# Swapping side chains on a minibinder for a YopX domain protein

A tryptophan, with its broad double ring, stands out in the binding site of our target, a bacterial YopX protein domain-containing protein. Facing it is a helical minibinder of 64 residues.

Target sequence: MNIDDFNNNILANRWKERYANQPNDIKKKLDTFENSDYQLHIIKRKRIYPSVGDIFQLNPKDNICFYGIVVNTHINNINGDDLLVIMIFHNEVEIQDCVQRGIKEKDLLIPPQIVGKEYWTRGYFYNIGRFDGIMNVNNYGFYRIGKGKFVDEYGNVLNCEPELLGCSGVVTITGIAYQITQELIIRKII

Starting binder: MEVTEKVIEIIWKYEGYIARYSEEEIKEDLRKLSIEELKQLLYAVQYSLGYLAAITRKVIKEKQ

Modelled complex:
């Protein structure tokens, strides 16, 4: 195990800087939110396996929704089979425009995520449309915290940091909700 | 704050597929850590591994 590579955990270092720049009331909320403060609401369960280009809704609160798009499917890696890559966007952008011109970090509510189909079969993501055009989405990847490496969704090592950087691993429904809640707090939505 | 080998081993165990473990199994591993090691863990994963972060916060509360 290379401890020097791990101690250069770029995701933790970037979060520390971002946290340090927050007002004290925001820091307090980030330090103290509880299990009841984060979860995704069930919209409607569907026994589907999503396709590339599917646009879905998610609801972290009753009156708050966001939208995402499926950018890759049928991913098999050491962590599981039939995985998907998704992008979840701010409500201030149009998903179709973003995927046509190339997604920017500022377009995303949270970094790229690797998920399973259970988000749809358990009803947390609900498909509302589909982008049928050509998507210019090839500038993403994932950081392996334990190894200090950048990888694609298949586990192949990348030569450099991708523009859109998520965390490697299959994220749980609770894990996405936790990340979204942090963003909602920082953005003063909640 | 520099991350210890114990904390690195926890992250390596759980970062890929934490759903294969129950919350209680994860807590058992975390209870073996000191408060300082739990803070190191939380620092390392707080933004990126939300479920592990959530459980780490619970175990910190237990020890305080």
């Amino acid at each position: 195990m290379n401890i020097d590579d791990f101690n250069n955990n770029i995701l933790a270092n970037r979060w520390k800087e971002r946290y340090a720049n927050q007002p004290n009331d925001i820091k307090k909320k980030l330090d103290t939110f509880e299990n009841s403060d984060y979860q995704l609401h069930i919209i409607k369960r569907k026994r589907i396996y999503p396709s590339v280009g599917d646009i879905f809704q998610l609801n972290p609160k009753d009156n708050i929704c966001f939208y995402g798009i499926v950018v890759n499917t049928h991913i098999n890696n050491i962590n599981g089979d039939d995985l998907l890559v998704i992008m979840i966007f701010h409500n201030e952008v149009e998903i179709q425009d973003c995927v046509q011109r190339g997604i920017k970090e500022k377009d995303l509510l949270i970094p790229p995520q690797i998920v399973g189909k259970e988000y749809w079969t358990r009803g947390y993501f609900y498909n509302i449309g589909r982008f049928d055009g050509i998507m210019n989405v090839n500038n993403y990847g994932f950081y392996r915290i334990g190894k200090g490496k950048f990888v694609d969704e298949y586990g192949n090592v990348l030569n450099c940091e991708p523009e859109l950087l998520g965390c490697s691993g299959v994220v749980t429904i609770t894990g996405i909700a936790y990340q979204i809640t942090q963003e909602l707090i920082i953005r003063k939505i909640i | 704050m520099e991350v210890t080998e114990k904390v690195i081993e926890i992250i390596w165990k759980y970062e890929g597929y934490i759903a294969r473990y129950s919350e209680e199994e994860i807590k058992e591993d975390l209870r073996k850590l000191s408060i300082e090691e739990l803070k190191q863990l939380l620092y390392a994963v707080q933004y990126s591994l939300g479920y592990l972060a959530a459980i780490t916060r619970k175990v910190i509360k237990e020890k305080q």

The structures here are predicted, and every binding outcome is computed from them rather than measured. Each trial makes one swap in the best design so far and is compared with that design.

## Trial 1: S48I

Good or bad for predicted binding: S48I?

Result: Very bad. The binder's S48, in helix 3, rests against the target's C167. With isoleucine there, the binder has no reliable predicted placement. A bulky, branched side chain may simply not fit where serine does. S48 stays.

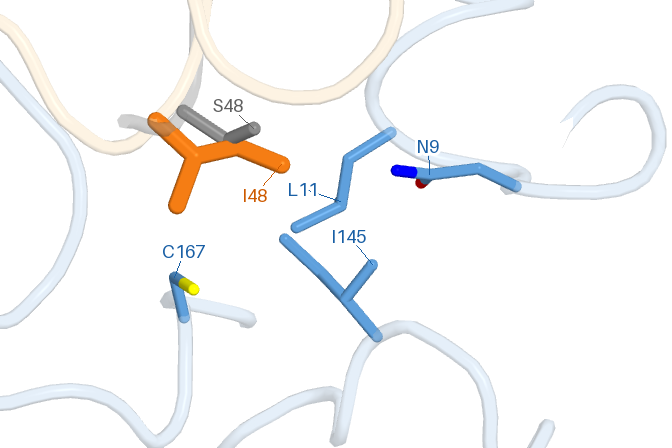
S48I, with the old side chain in gray, the new one in orange and target residues N9, L11, I145 and C167 in blue. The close-ups each come from a single predicted structure, whose polar contacts are dashed; the description keeps to bonds found in a majority of the models.

## Trial 2: A19V

True or false: A19V is predicted to weaken binding.

Result: True, and by a lot. A19 sits in a binder loop and only grazes the target's T172, yet the valine variant cannot be positioned with confidence. So faint a contact does not explain the loss, though the loop may tolerate branching poorly. Alanine stays.

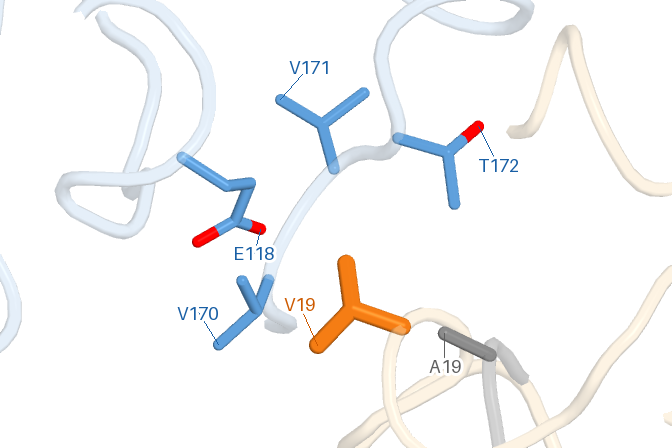
A19V beside target residues E118, V170, V171 and T172.

## Trial 3: Y47L

Might Y47L make this a weaker binder in the prediction?

Result: Yes, a far weaker one. From helix 3, the binder's Y47 lies against the target's W15 and P111 and hydrogen bonds to its E183. The leucine variant yields no dependable complex. Leucine gives up both the flat ring and the hydroxyl, so this trial cannot tell their roles apart. The swap is dropped.

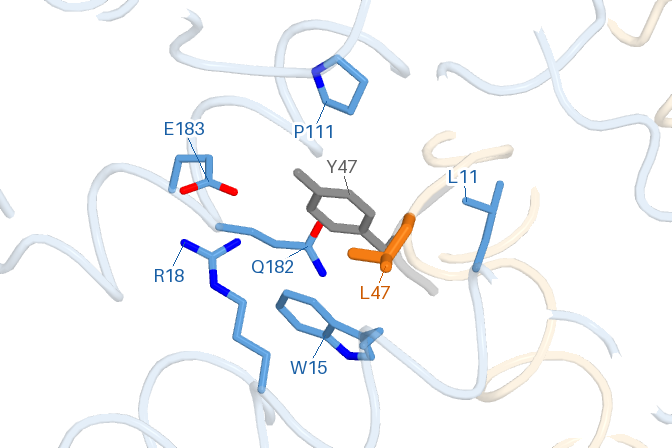
Y47L laid onto the earlier design's pose, near target residues W15, P111 and E183.

## Trial 4: Y43W

Does Y43W weaken the modelled interaction?

Result: No, it is predicted to tighten. In binder helix 3, Y43 touches the target's A12 and K16 and hydrogen bonds to N13. Of these, tryptophan keeps only K16. Elsewhere, the binder's W12 settles against the target's G146 and hydrogen bonds to its backbone, while the binder's I8 leaves the target's M1.

The larger ring may cover this target helix better, but the local contacts do not make the reason clear. Y43W is carried forward.

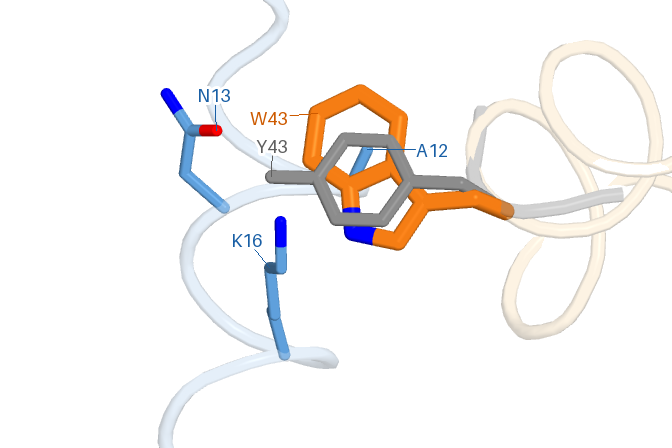
Y43W with target residues A12, N13 and K16.

## Trial 5: Q46R

How would Q46R change the interaction?

Result: It would be expected to weaken it. The binder's Q46, in helix 3, leans on the target's W15 and hydrogen bonds through its backbone to Q182. Arginine keeps both, adding a salt bridge to the target's D31 and a hydrogen bond to the backbone of L30.

However, the binder's R57 loses its own bond to that backbone. The arginines may be competing for the same patch, so the salt bridge is no free gain. Q46 stays.

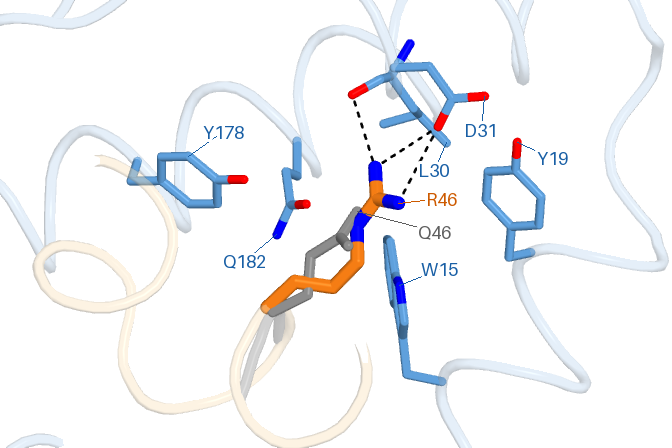
Q46R with target residues W15, L30, D31 and Q182.

## Trial 6: Y51Q

Is Y51Q good or bad for predicted binding?

Result: Bad, by a wide margin. Y51, in binder helix 4, sits against the target's T174. Glutamine still touches T174 and even hydrogen bonds to it, while the binder's W12 loses its hold on the target's G146. A flexible amide is probably a poor substitute for a broad ring here. Tyrosine stays.

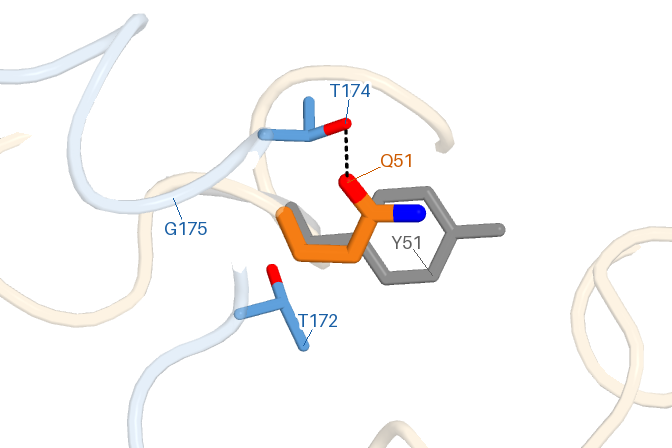
Y51Q beside target residues T172, T174 and G175.

## Trial 7: E15M

True or false: E15M lowers the predicted affinity.

Result: True, it falls steeply. E15, in binder helix 1, hydrogen bonds to the backbone of the target's I145 and G146. A carboxylate suits exposed backbone NH groups, and methionine cannot stand in for it. That may be why the variant finds no convincing position on the target. E15 stays.

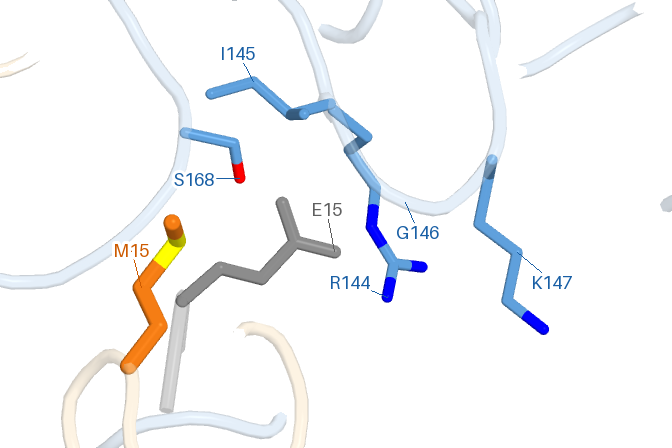
E15M laid onto the earlier design's pose, near target residues R144, I145, G146 and K147.

## Trial 8: I8A

Could I8A make for a weaker binder in the model?

Result: Not weaker; it is predicted to be far stronger. I8, in binder helix 1, touches the target's I3 and F6, whereas alanine touches the target's M1 and F6. The binder's E9 now reaches the target's M1 too, and its W12 reaches F6, though it gives up its hydrogen bond to G146. The binder's own M1 gains a backbone-to-backbone hydrogen bond with the target's N7.

Trimming the side chain seems to let the binder settle closer to the target's N-terminal end. I8A joins Y43W in the best design so far.

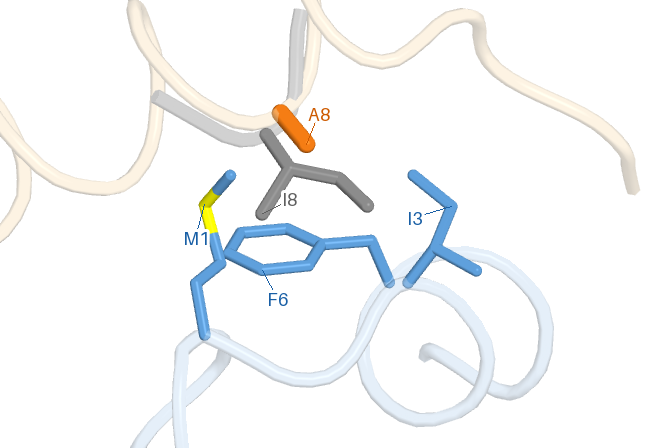
I8A with target residues M1, I3 and F6.

## Trial 9: L49Y

Does L49Y weaken the predicted interaction?

Result: Yes, it does. The binder's loop residue L49 nestles against the target's I145 and C167. Tyrosine keeps both and hydrogen bonds to the backbone of S168. But the binder's E15 loses its packing and hydrogen bond with the target's I145, and its G16 loses a bond to N79. The larger ring may be pushing those neighbours out of place. Leucine stays.

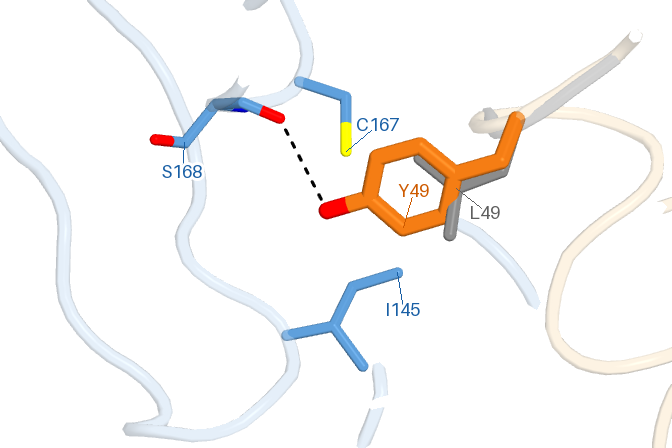
L49Y with target residues I145, C167 and S168.

## Trial 10: G16Y

What would G16Y do to the interaction?

Result: It is predicted to weaken it. G16, in a binder loop, uses its backbone to hydrogen bond with the target's N79 and V170. Tyrosine loses these bonds, instead spreading over the target's I78, N79, R144, S168 and G169 and hydrogen bonding to S168. Next door, the binder's Y17 comes away from N79 and V170.

Glycine probably allows a close backbone fit that the new contacts cannot make up for. It stays.

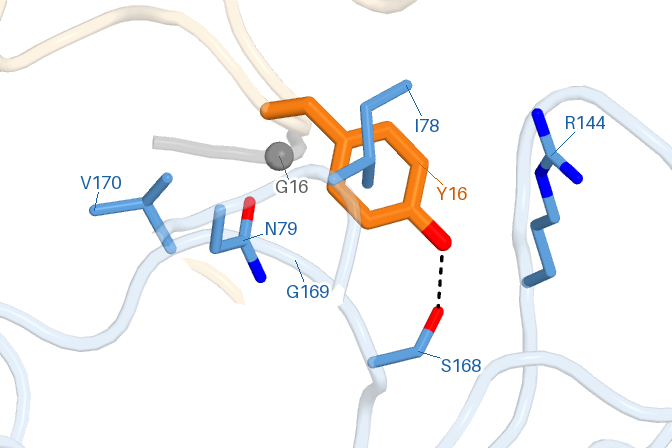
G16Y among target residues I78, N79, R144, S168, G169 and V170.

## Trial 11: Y17F

Good or bad for predicted binding: Y17F?

Result: Neither. In the same binder loop, phenylalanine lies against the target's N79 and V170 just as tyrosine does, suggesting that the hydroxyl adds little. The binder's Y47 also loses its hydrogen bond to the target's E183, at no evident cost. With no clear gain, Y17 stays.

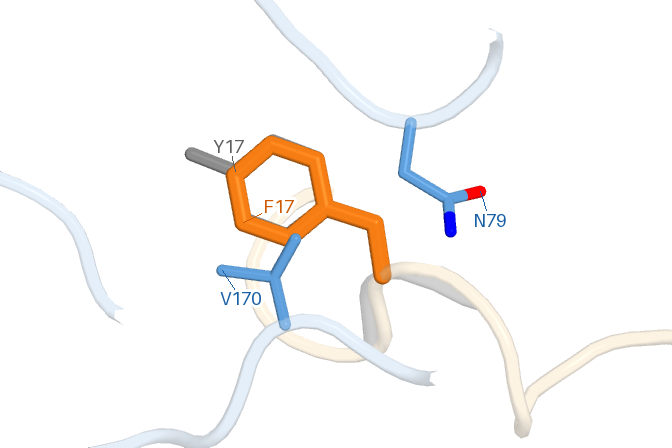
Y17F beside target residues N79 and V170.

## Trial 12: W12N

True or false: W12N weakens modelled binding.

Result: False; predicted binding barely shifts. W12, in binder helix 1, touches the target's M1, F6, G146 and K147, while asparagine keeps only F6. New contacts from the binder's E15 and Y47, to the target's R144 and L11 respectively, may compensate. Or the big ring may contribute less than its reach suggests. The swap is not carried forward.

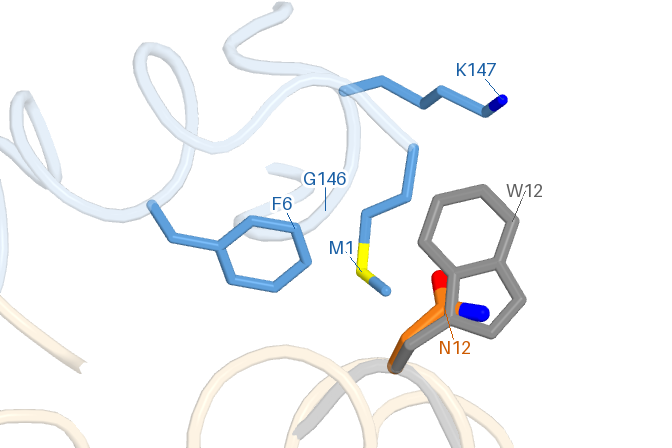
W12N with target residues M1, F6, G146 and K147.

## Trial 13: I11L

Might I11L leave us with a weaker binder?

Result: Yes, the predicted binding is weaker. From helix 1, the binder's I11 spans the target's F6 and I145. Leucine keeps F6 but misses I145. The side chains are the same size and branch differently, so shape is the likely issue. A new hydrogen bond from the binder's Q46 to the target's W15 does not rescue the variant, and I11 stays.

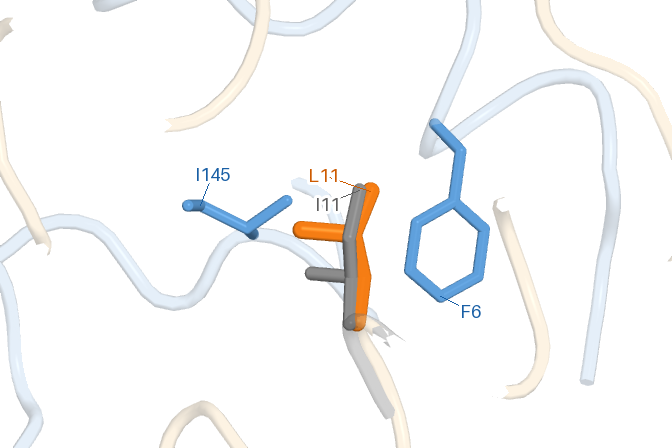
I11L with target residues F6 and I145.

## Trial 14: E15F

Does E15F weaken the computed interaction?

Result: Yes, severely. In the best design so far, the binder's E15 presses against the target's I145 as well as hydrogen bonding to the backbone of I145 and G146. With phenylalanine, the binder's placement becomes uncertain. Like methionine, it is hydrophobic and lacks the carboxylate, which points to those hydrogen bonds as the important feature. E15 stays.

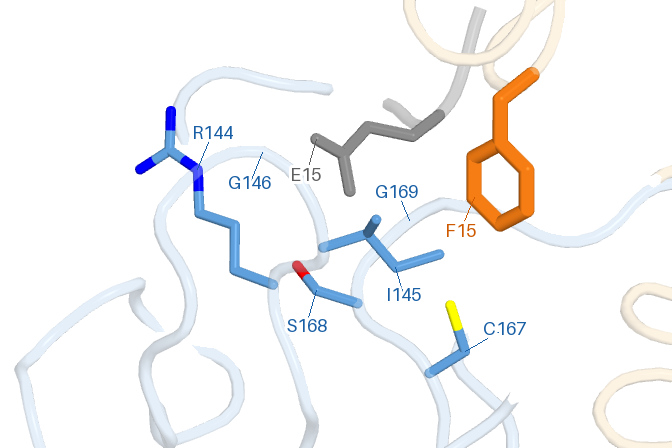
E15F laid onto the earlier design's pose, near target residues R144, I145, G146 and S168.

## Trial 15: R20E

How would R20E change the interaction?

Result: It would weaken it, according to the prediction. The binder's loop residue R20 hydrogen bonds to the backbone of the target's N79, while glutamate makes no lasting contact. The binder also loses bonds from G16 to the target's N79 and from R57 to the backbone of the target's D31. Arginine can donate a hydrogen bond to a backbone carbonyl and glutamate cannot, a plausible reason for the loss. R20 stays.

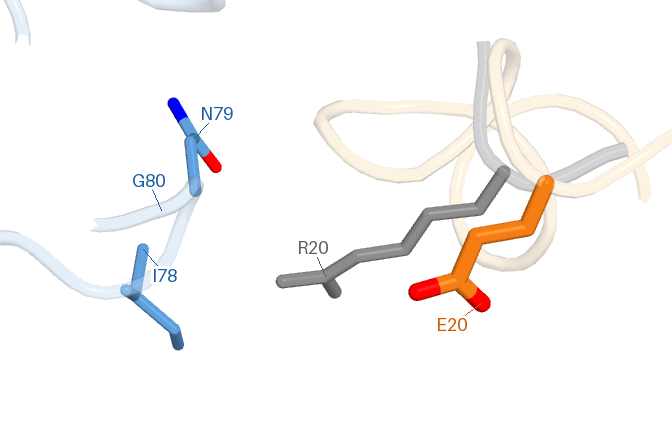
R20E beside target residues I78, N79 and G80.

## The final design: I8A/Y43W

The best design overall is I8A/Y43W. It is predicted to bind far better than the start, and its interface is modelled with confidence. In this complex, the binder's W43 rests on the target's W15 and Y19.

Final binder: MEVTEKVAEIIWKYEGYIARYSEEEIKEDLRKLSIEELKQLLWAVQYSLGYLAAITRKVIKEKQ

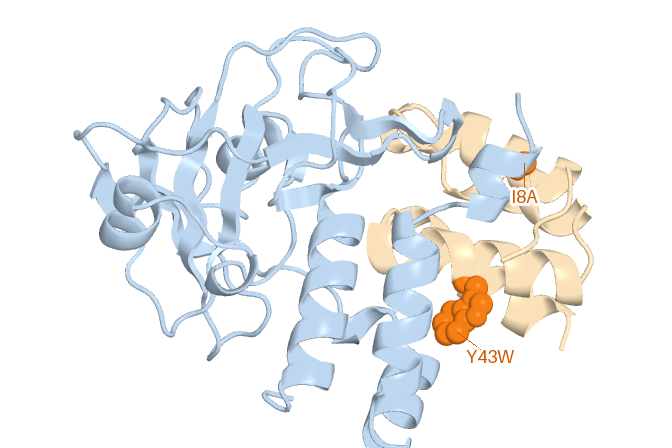
The whole final complex, with the target in pale blue, the binder in pale orange and the I8A/Y43W side chains as orange spheres.

## What this target wants from a binder

Around the target's W15, the predictions favor aromatic rings: tryptophan at binder position 43 and tyrosine at 47. The ring at 47 probably matters more than its hydrogen bond, which disappears in variants that fare about the same. They also favor tyrosine over glutamine at binder position 51, against the target's T174.

Near the target's F6 and I145, they favor a small alanine at binder position 8, isoleucine at 11, leucine at 49, and glutamate at 15 to meet the target's backbone. By the target's N79 and V170, they favor glycine at binder position 16 and a hydrogen bond donor, arginine, at 20. Binder positions 12 and 17 tolerate the swaps tried. The binder's A53, A54 and R57 surround the target's Y178, and its K61 pairs with the target's E34, but these positions remain untested.

The predictions argue against extra bulk at binder positions 16, 19, 48 and 49, hydrophobic replacements at 15, glutamate at 20 and arginine at 46. On this surface, they tend to favor preserving the existing fit over adding a contact that displaces a neighbour.